Student: What is the target, and where does the binder sit?

Tutor: It is a fungal N-terminal domain-containing protein from Herpotrichiellaceae, possibly just one domain of it. The site is mostly helical, with hydrophobic side chains bordered by charged ones.

Student: Here is the target sequence: MDLLLREEAGRAQDISEILNAVRNNDLDHEQDITLAITGLNGLSWALRELNRQIDAVNGRLRKTFANDLKLLQHSVAFTLQDVWTILGRLPRVAIAADYQDAWKELVRYCTNMGKQTLDMRLKTYELFACSLCKVLQR

And here is the starting design, a 64-residue minibinder: DEEEREKLKETLKELLDRYEEELEEADDEDEKELPKLAIEIAEFIIENGSPKDLVDAVEDLEED

Predicted structure:
């Protein structure tokens, strides 16, 4: 379970690096893409910090918050997997139009899934992870 | 198939109800933050999750 938080933090970082290429090729949406990149990096950091704190606490505290951790892990994995799948549609040799189409697909995905932008959804996960860190420190 | 999907949503709604109780029992704003965010996340999965996501979420929670 704890290894999955580090894996998802790594995936968030990997997605942010792909989005840097998308941003470089879609200047009309540069600010919106930057918000998503910032959100992915913030989530990556929060997941790593949460993992570090879970490693430091005893098993009784882990059991008390097990459902909270599972909910966070599952929701992050769900979102990041869908984003990863959309970005995985980029051709091996991509042109600017391919990157612009990928961003349009991500926007369409987020509109269809809860009507939030990607950065808003990622911020919710980051705040949840940070809230768990606060509780575990008490 | 669709009947099974509705059963999975009902199980997740029970989790949502537990978080809502936790929110009502919280005495200050700091204690309310975690259940508020959990409710938002659970509602997202219930409303938008694929059948696979719903099955995975339910199985993880039932292990407790």
């Amino acid at each position: 379970m704890d290894l999955l938080l580090r894996e998802e933090a790594g995936r968030a970082q990997d997605i942010s690096e792909i989005l840097n290429a998308v941003r470089n090729n879609d200047l009309d949406h540069e600010q919106d893409i930057t918000l998503a990149i910032t959100g992915l990096n913030g989530l990556s950091w929060a997941l790593r910090e949460l993992n570090r704190q879970i490693d430091a606490v005893n098993g009784r505290l882990r059991k008390t918050f097990a459902n909270d951790l599972k909910l966070l892990q599952h929701s992050v994995a769900f979102t990041l997997q869908d984003v990863w799948t959309i970005l995985g549609r980029l051709p091996r040799v991509a042109i600017a139009a391919d990157y612009q189409d990928a961003w349009k697909e991500l926007v369409r995905y987020c509109t269809n899934m809860g009507k939030q932008t990607l950065d808003m959804r990622l911020k919710t996960y980051e705040l949840f992870a940070c809230s768990l860190c606060k509780v575990l420190q008490r | 198939d669709e009947e099974e999907r509705e059963k999975l949503k009902e199980t997740l709604k029970e989790l949502l109800d537990r978080y809502e109780e936790e929110l009502e029992e919280a005495d200050d704003e700091d204690e309310k933050e975690l259940p508020k965010l959990a409710i938002e996340i659970a509602e997202f999965i219930i409303e938008n999750g694929s059948p696979k996501d719903l099955v995975d979420a339910v199985e993880d929670l039932e292990e407790d």

How do they meet?

Tutor: The binder's second helix lies across target Leu71, Phe128 and their neighbours, with its first and third helices alongside. None of these binders has been made or tested, so all structures and binding effects are predictions. Each trial changes the parent sequence, meaning the best binder so far.

Student: What happens with Ala57 to Leu, in the third helix?

Tutor: It is predicted to bind much more tightly, and becomes the parent sequence. Alanine touches only target His74, whereas leucine also reaches target Leu71. The longer hydrocarbon side chain probably fills a gap and shields hydrophobic surface from water. Nearby, binder Asp60 gains contact with target His74.

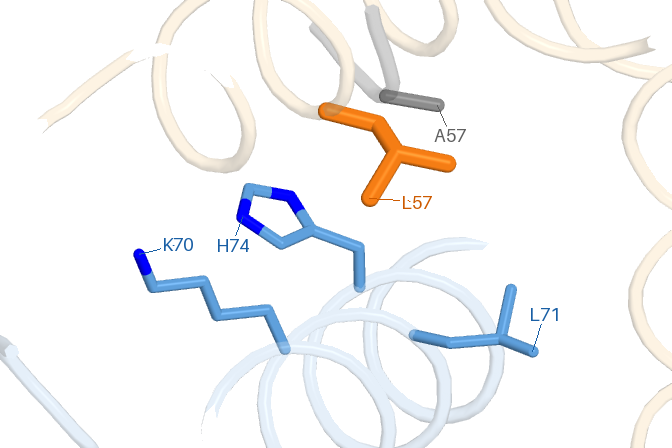
Ala57 to Leu beside Lys70, Leu71 and His74, with the old side chain gray, the new one orange and target residues blue. Each close-up shows one of several predicted models, with close polar atoms joined by dashes; the text goes by what most predictions agree on, which may be fewer bonds.

Student: And Tyr19 to Lys with Ala38 to Phe?

Tutor: Predicted binding is essentially unchanged, so the parent sequence stays. In the first helix, tyrosine hydrogen-bonds to target Asp68 and rests against Leu71; lysine offers just a salt bridge to Asp68. In the second, phenylalanine extends alanine's contact with target Phe128 to Asp68 and Leu71. Gains and losses may cancel.

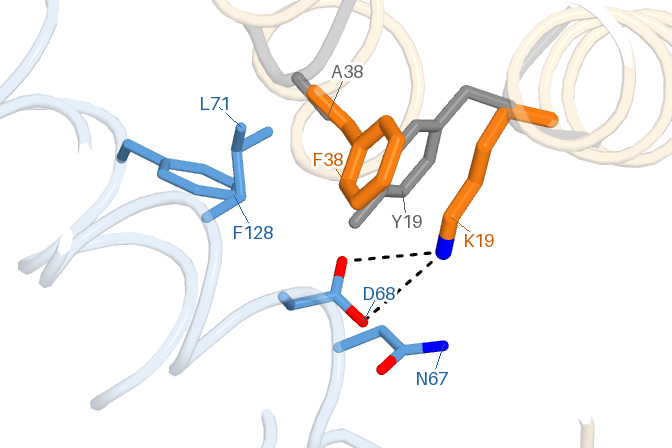
Ala38 to Phe and Tyr19 to Lys near target Asp68, Leu71 and Phe128.

Student: What about Glu33 to Tyr, Leu34 to Tyr, Asp56 to Pro and Leu61 to Tyr?

Tutor: Predicted affinity is far lower, and no reliable binding position emerges. In the parent sequence, Glu33 pairs with target Lys134, Leu34 nestles against target Phe128 and Leu132, and Leu61 meets target Asn67 and Lys70. Losing a charge, adding bulky rings or putting proline into the third helix could each be responsible.

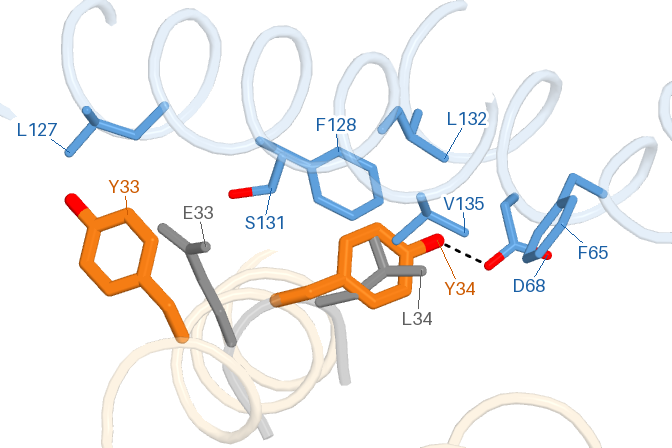
Leu34 to Tyr and Glu33 to Tyr near target Phe128, Ser131 and Leu132.

Student: How about Tyr19 to Phe, Leu34 to Ala, Glu63 to Lys and Asp64 to Asn?

Tutor: This variant is predicted to bind far more weakly, with its placement uncertain. Phenylalanine lacks the hydroxyl for bonding to target Asp68, alanine trims a hydrophobic contact, and the tail loses negative charge near target Lys70. The effects cannot be separated, and none of the changes is kept.

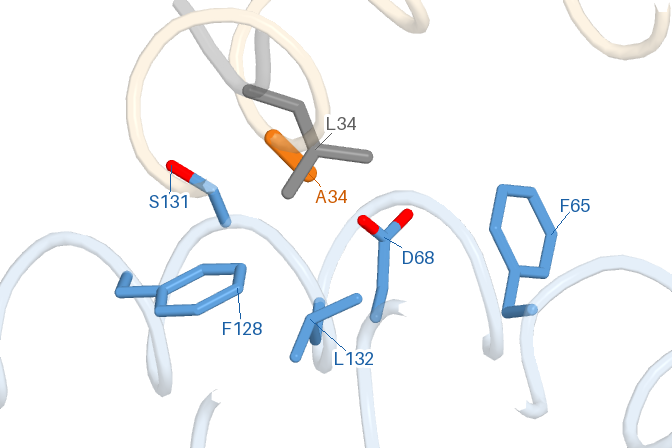
Leu34 to Ala near target Phe65, Phe128 and Leu132.

Student: What does Ile45 to Lys do, in the second helix?

Tutor: Predicted binding is reduced, so isoleucine stays. It only brushes target Leu71, His74 and Ser75, while lysine lies against His74 and hydrogen-bonds to its backbone. That bond probably does not repay the cost of putting a charge in partly hydrophobic surroundings.

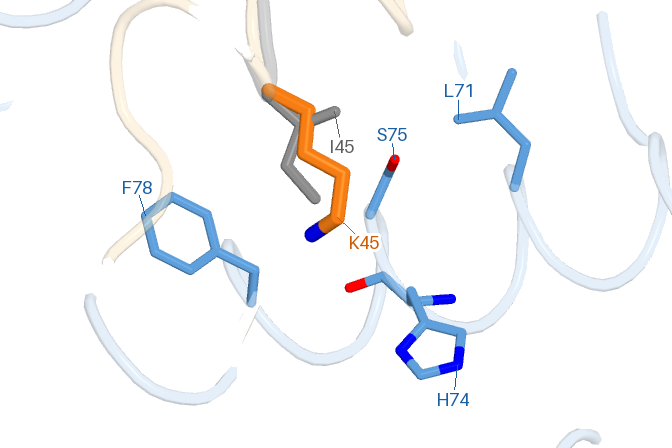
Ile45 to Lys beside target Leu71, His74, Ser75 and Phe78.

Student: And Asp64 to Asn alone?

Tutor: Predicted affinity is about the same, and the change is not adopted. In the parent sequence this terminal aspartate has no lasting partner, and asparagine merely grazes target Lys70. That suggests the other changes accompanying it earlier caused the drop.

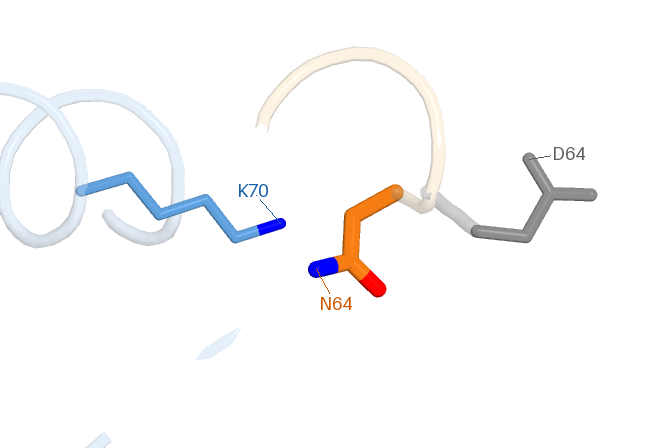
Asp64 to Asn near target Lys70.

Student: What comes of Glu22 to Arg, Glu29 to Pro and Leu34 to Ala?

Tutor: Predicted binding is improved, giving a new parent sequence. Glu22, in the first helix, has no steady partner, but arginine forms a salt bridge with target Asp68. Position 29 stays off the target, though proline often suits the start of a helix. Alanine at 34 loosens contact with target Phe128, Ser131 and Leu132, so leucine is dispensable here. The salt bridge is a plausible contributor, but is not isolated.

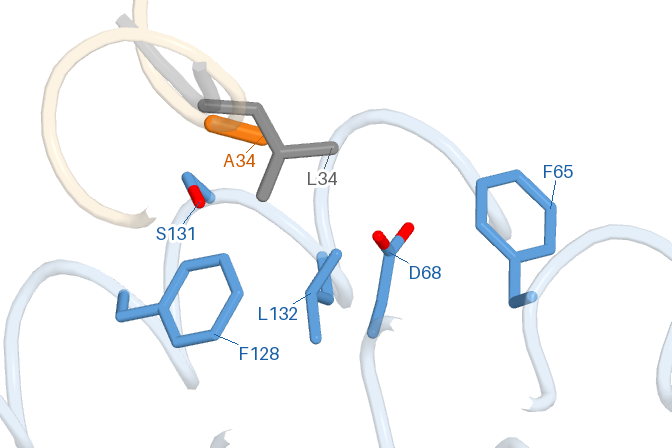
Leu34 to Ala facing target Phe128, Ser131 and Leu132.

Student: What about Glu33 to Leu with Asp64 to Asn?

Tutor: The pair is predicted to bind more weakly and is dropped. Leucine keeps glutamate's contact with target Ser131 but loses the salt bridge to Lys134, while Asn64 skims target Lys63 and Lys70. Since Asn64 made little difference in the previous parent sequence, the lost charge pair is the likelier cause.

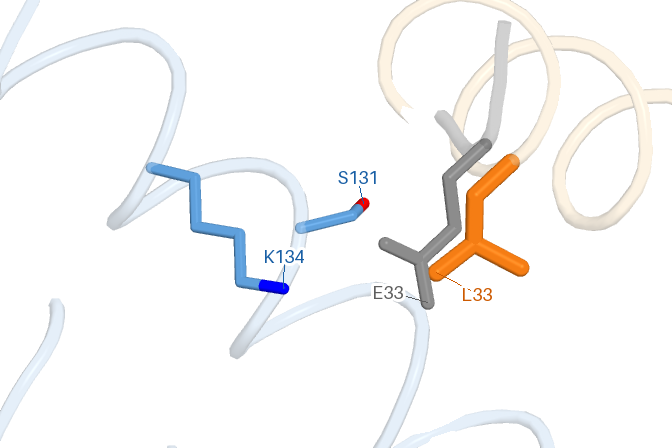
Glu33 to Leu beside target Ser131 and Lys134.

Student: Suppose we combine Tyr19 to Trp, Arg22 to Lys, Phe44 to Val and Leu57 to Thr?

Tutor: Predicted affinity is much lower, so these are set aside. Trp19 and Lys22 preserve the hydrogen bond and salt bridge to target Asp68. Valine, however, gives up phenylalanine's packing against target Met113, Gly114 and Arg121, and threonine hardly reaches target Leu71 and His74. Shrinking those hydrophobic side chains probably leaves the interface underfilled.

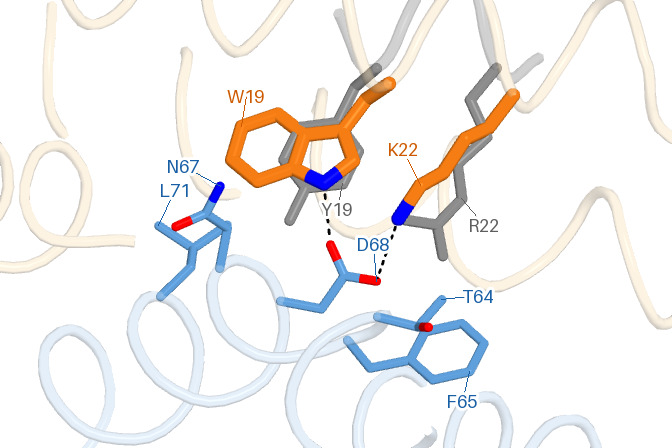
Tyr19 to Trp and Arg22 to Lys near target Asn67, Asp68 and Leu71.

Student: And Leu15 to Ile, Ile41 to Phe and Leu57 to Glu?

Tutor: Predicted binding is sharply reduced, with no dependable arrangement of the complex, and the parent sequence stands. Leu15 is peripheral, but Ile41 sits centrally among target Leu71, Thr124, Tyr125 and Phe128, where a ring may not fit. Glutamate at 57 would bring a charge against target Leu71. Either could be costly.

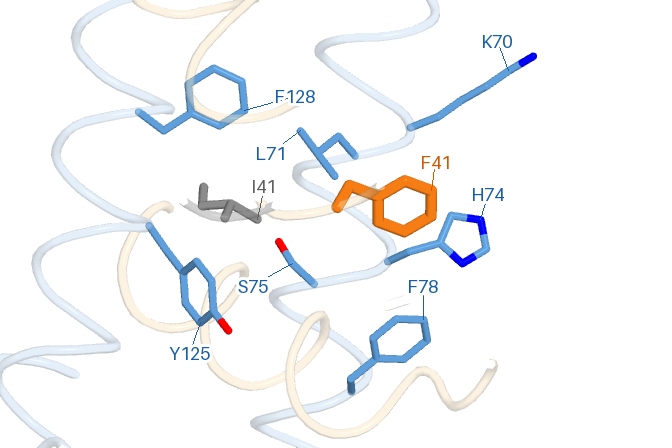
Ile41 to Phe, laid onto the earlier design's pose, near target Leu71, Tyr125 and Phe128.

Student: How do Asp30 to Asn, Ile45 to Trp and Leu57 to Ile fare?

Tutor: Together they are predicted to bind much more weakly, and are discarded. Asn30 loses aspartate's faint contacts around target Arg138. Tryptophan keeps contact with target Ser75 and Phe78, adding Met113 and a hydrogen bond to Ser75. Ile57 meets target His74 and Phe78 but leaves Leu71. Leucine's particular shape may matter, or tryptophan's bulk may displace its neighbours.

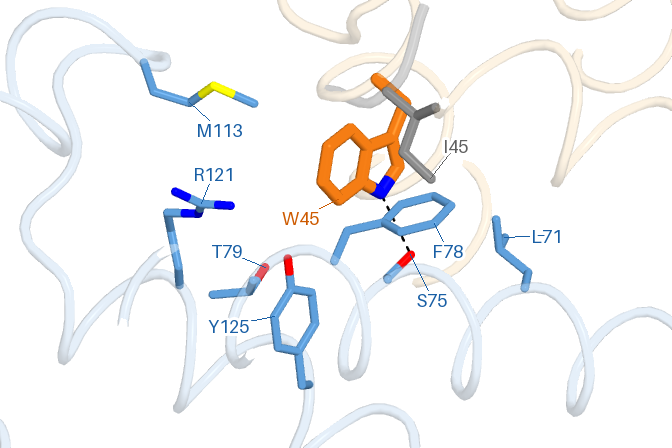
Ile45 to Trp near target Ser75, Phe78 and Met113.

Student: What about Tyr19 to Lys, Glu33 to Tyr, Phe44 to Asn and Asp53 to Phe?

Tutor: Predicted affinity is far lower, no convincing complex forms, and the parent sequence remains. The changes remove the partner of target Lys134 and the rings facing target Leu71 and Met113, while adding bulk beside target Phe78. Positions 33 and 44 are suspects, since both also changed in earlier setbacks.

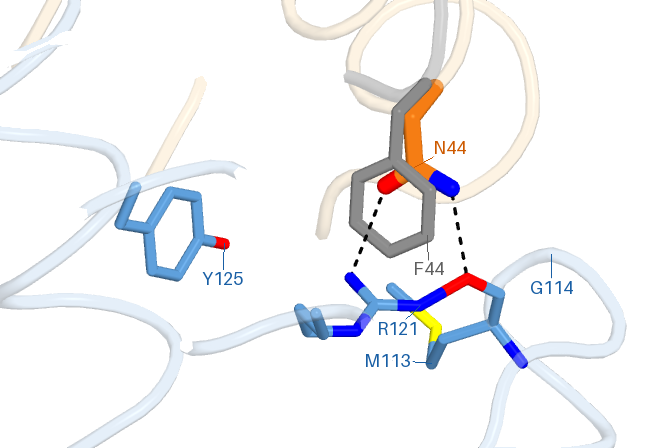
Phe44 to Asn near target Met113, Gly114 and Arg121.

Student: And Ala38 to Trp, Ile45 to Phe and Glu63 to Asn?

Tutor: Predicted binding is greatly reduced, so none is retained. Trp38 reaches beyond target Phe128 to Asp68 and Leu71, Phe45 adds target His74, and Asn63 loses a glancing contact with target Lys70. Binder Tyr19 meanwhile loses its packing against target Leu71. The rings may crowd the interface despite touching more of it.

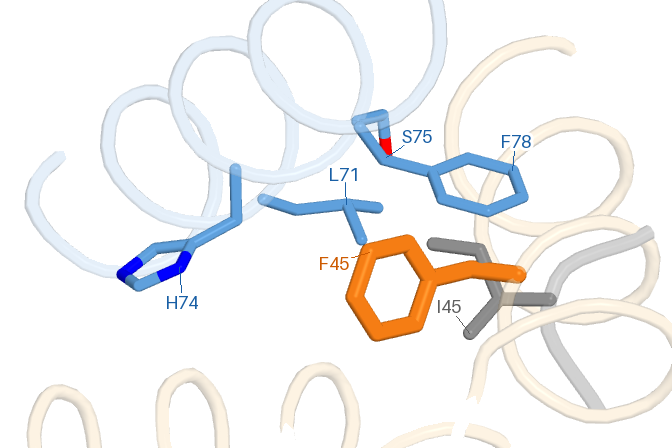
Ile45 to Phe near target His74, Ser75 and Phe78.

Student: What happens with Ala38 to Gly, Gly49 to Gln, Asp53 to Asn and Asp64 to Phe?

Tutor: This design is predicted to bind more tightly and becomes the parent sequence. Glycine eases away from target Phe128. Gln49, in a loop, gains contact with target Phe78, which Asn53 still touches, and Phe64 brushes target Asn67. Elsewhere, binder Leu15 reaches target Leu71 and binder Glu62 hydrogen-bonds to target Asn67, while binder Ile45 loses contact with target Ser75 and Phe78. The binder may settle differently, but no single change can take the credit.

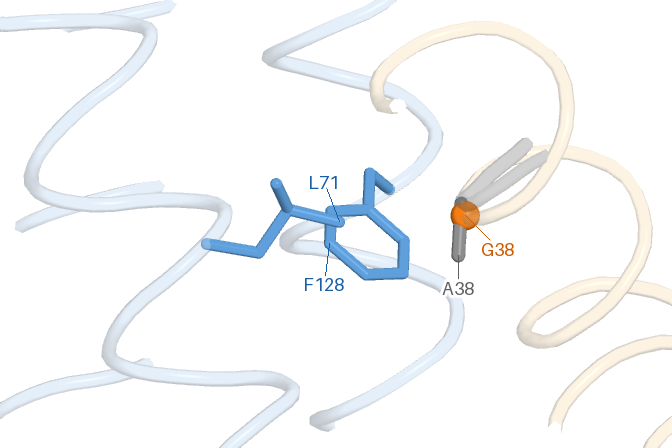
Ala38 to Gly near target Leu71 and Phe128.

Student: How about Glu20 to Lys?

Tutor: Predicted binding is effectively unchanged, so glutamate stays. Neither side chain at this first-helix position holds any contact with the target, which probably explains why reversing the charge matters so little.

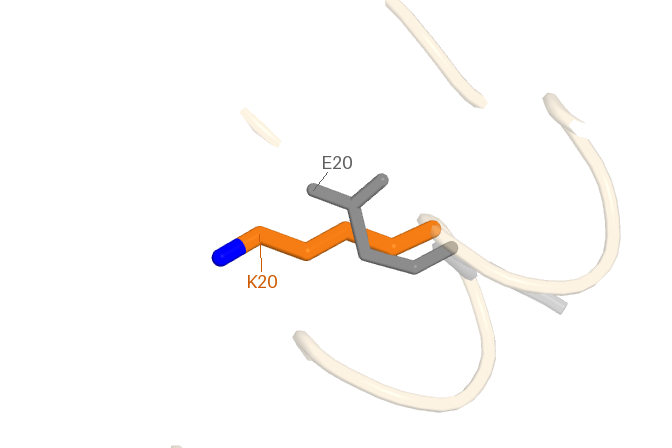
Glu20 to Lys, with no target residue close enough to be drawn.

Student: And Asp28 to Glu?

Tutor: Predicted affinity is similar, and the parent sequence is kept. This loop aspartate forms a salt bridge with target Arg138, which the longer glutamate does not maintain. An exposed charge pair at the rim may be worth little, because water competes for both partners.

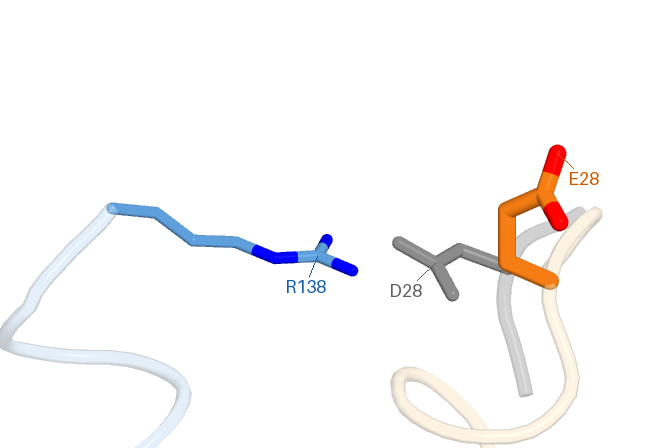
Asp28 to Glu near target Arg138.

Student: What does Ala42 to Ser do?

Tutor: It leaves predicted binding about level and is not carried forward. Both small side chains just graze target Leu71 from the second helix, and the hydroxyl finds no partner on the target.

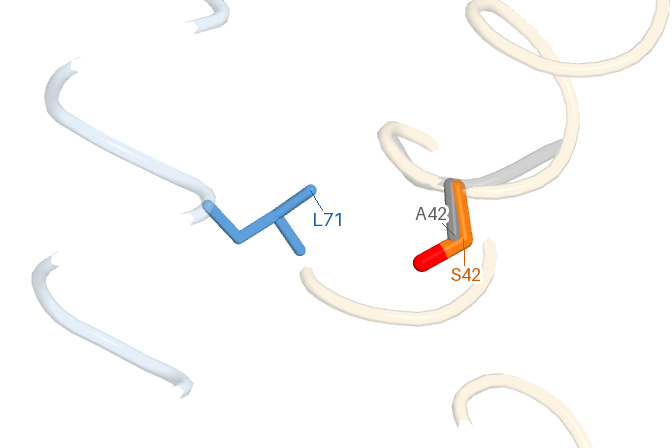
Ala42 to Ser beside target Leu71.

Student: And Leu16 to Val with Ala42 to Thr?

Tutor: Predicted affinity is higher, and both changes are kept. Position 16 remains away from the target, and threonine, like alanine, only skims target Leu71. The contacts do not explain the gain; altered packing within the binder is one possibility.

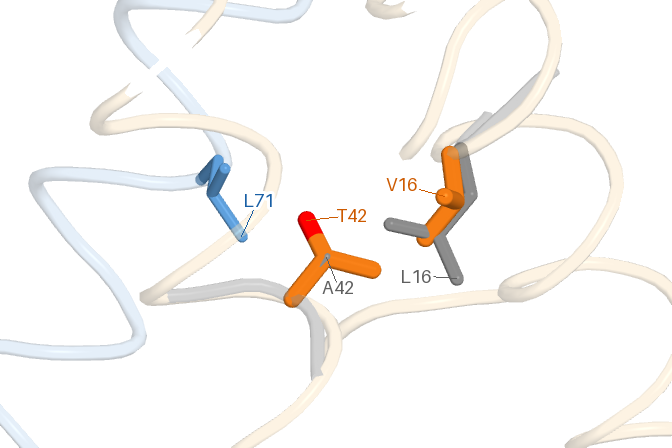
Ala42 to Thr and Leu16 to Val, with target Leu71.

Student: Which design is best overall?

Tutor: That one, which is predicted to bind far more tightly than the starting design, with a confidently modelled interface. Its sequence is: DEEEREKLKETLKELVDRYEERLEEADDPDEKEAPKLGIEITEFIIENQSPKNLVDLVEDLEEF

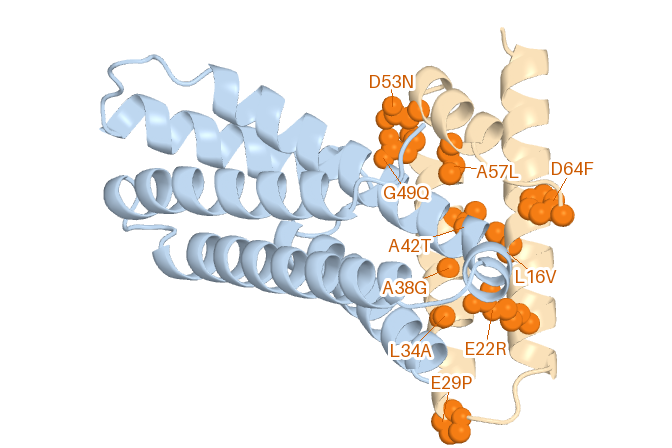
The whole final complex, target pale blue and binder pale orange, with side chains that differ from the start as orange spheres.

Student: So what does this target want from a binder?

Tutor: The predictions favor well-fitted hydrophobic side chains in the centre. Leu57 against target Leu71 and His74 has the clearest support. Binder Leu37 and Ile41 cover target Phe128, and binder Phe44 covers target Met113, Gly114 and Arg121, although Ile41 and Phe44 were only replaced in combinations and Leu37 never was.

Around that centre, they favor complementary polar groups: Tyr19 and Arg22 for target Asp68, Glu33 for target Lys134, Glu40 for target Thr124, and Asp60 and Glu62 near target Lys70. Small residues are accommodated at binder positions 34 and 38.

They argue against lysine at binder position 45 and, less directly, against large rings at 41 or 45, shrinking Phe44, replacing Leu57 or removing the charge at 33. Extra contacts alone do not ensure tighter predicted binding.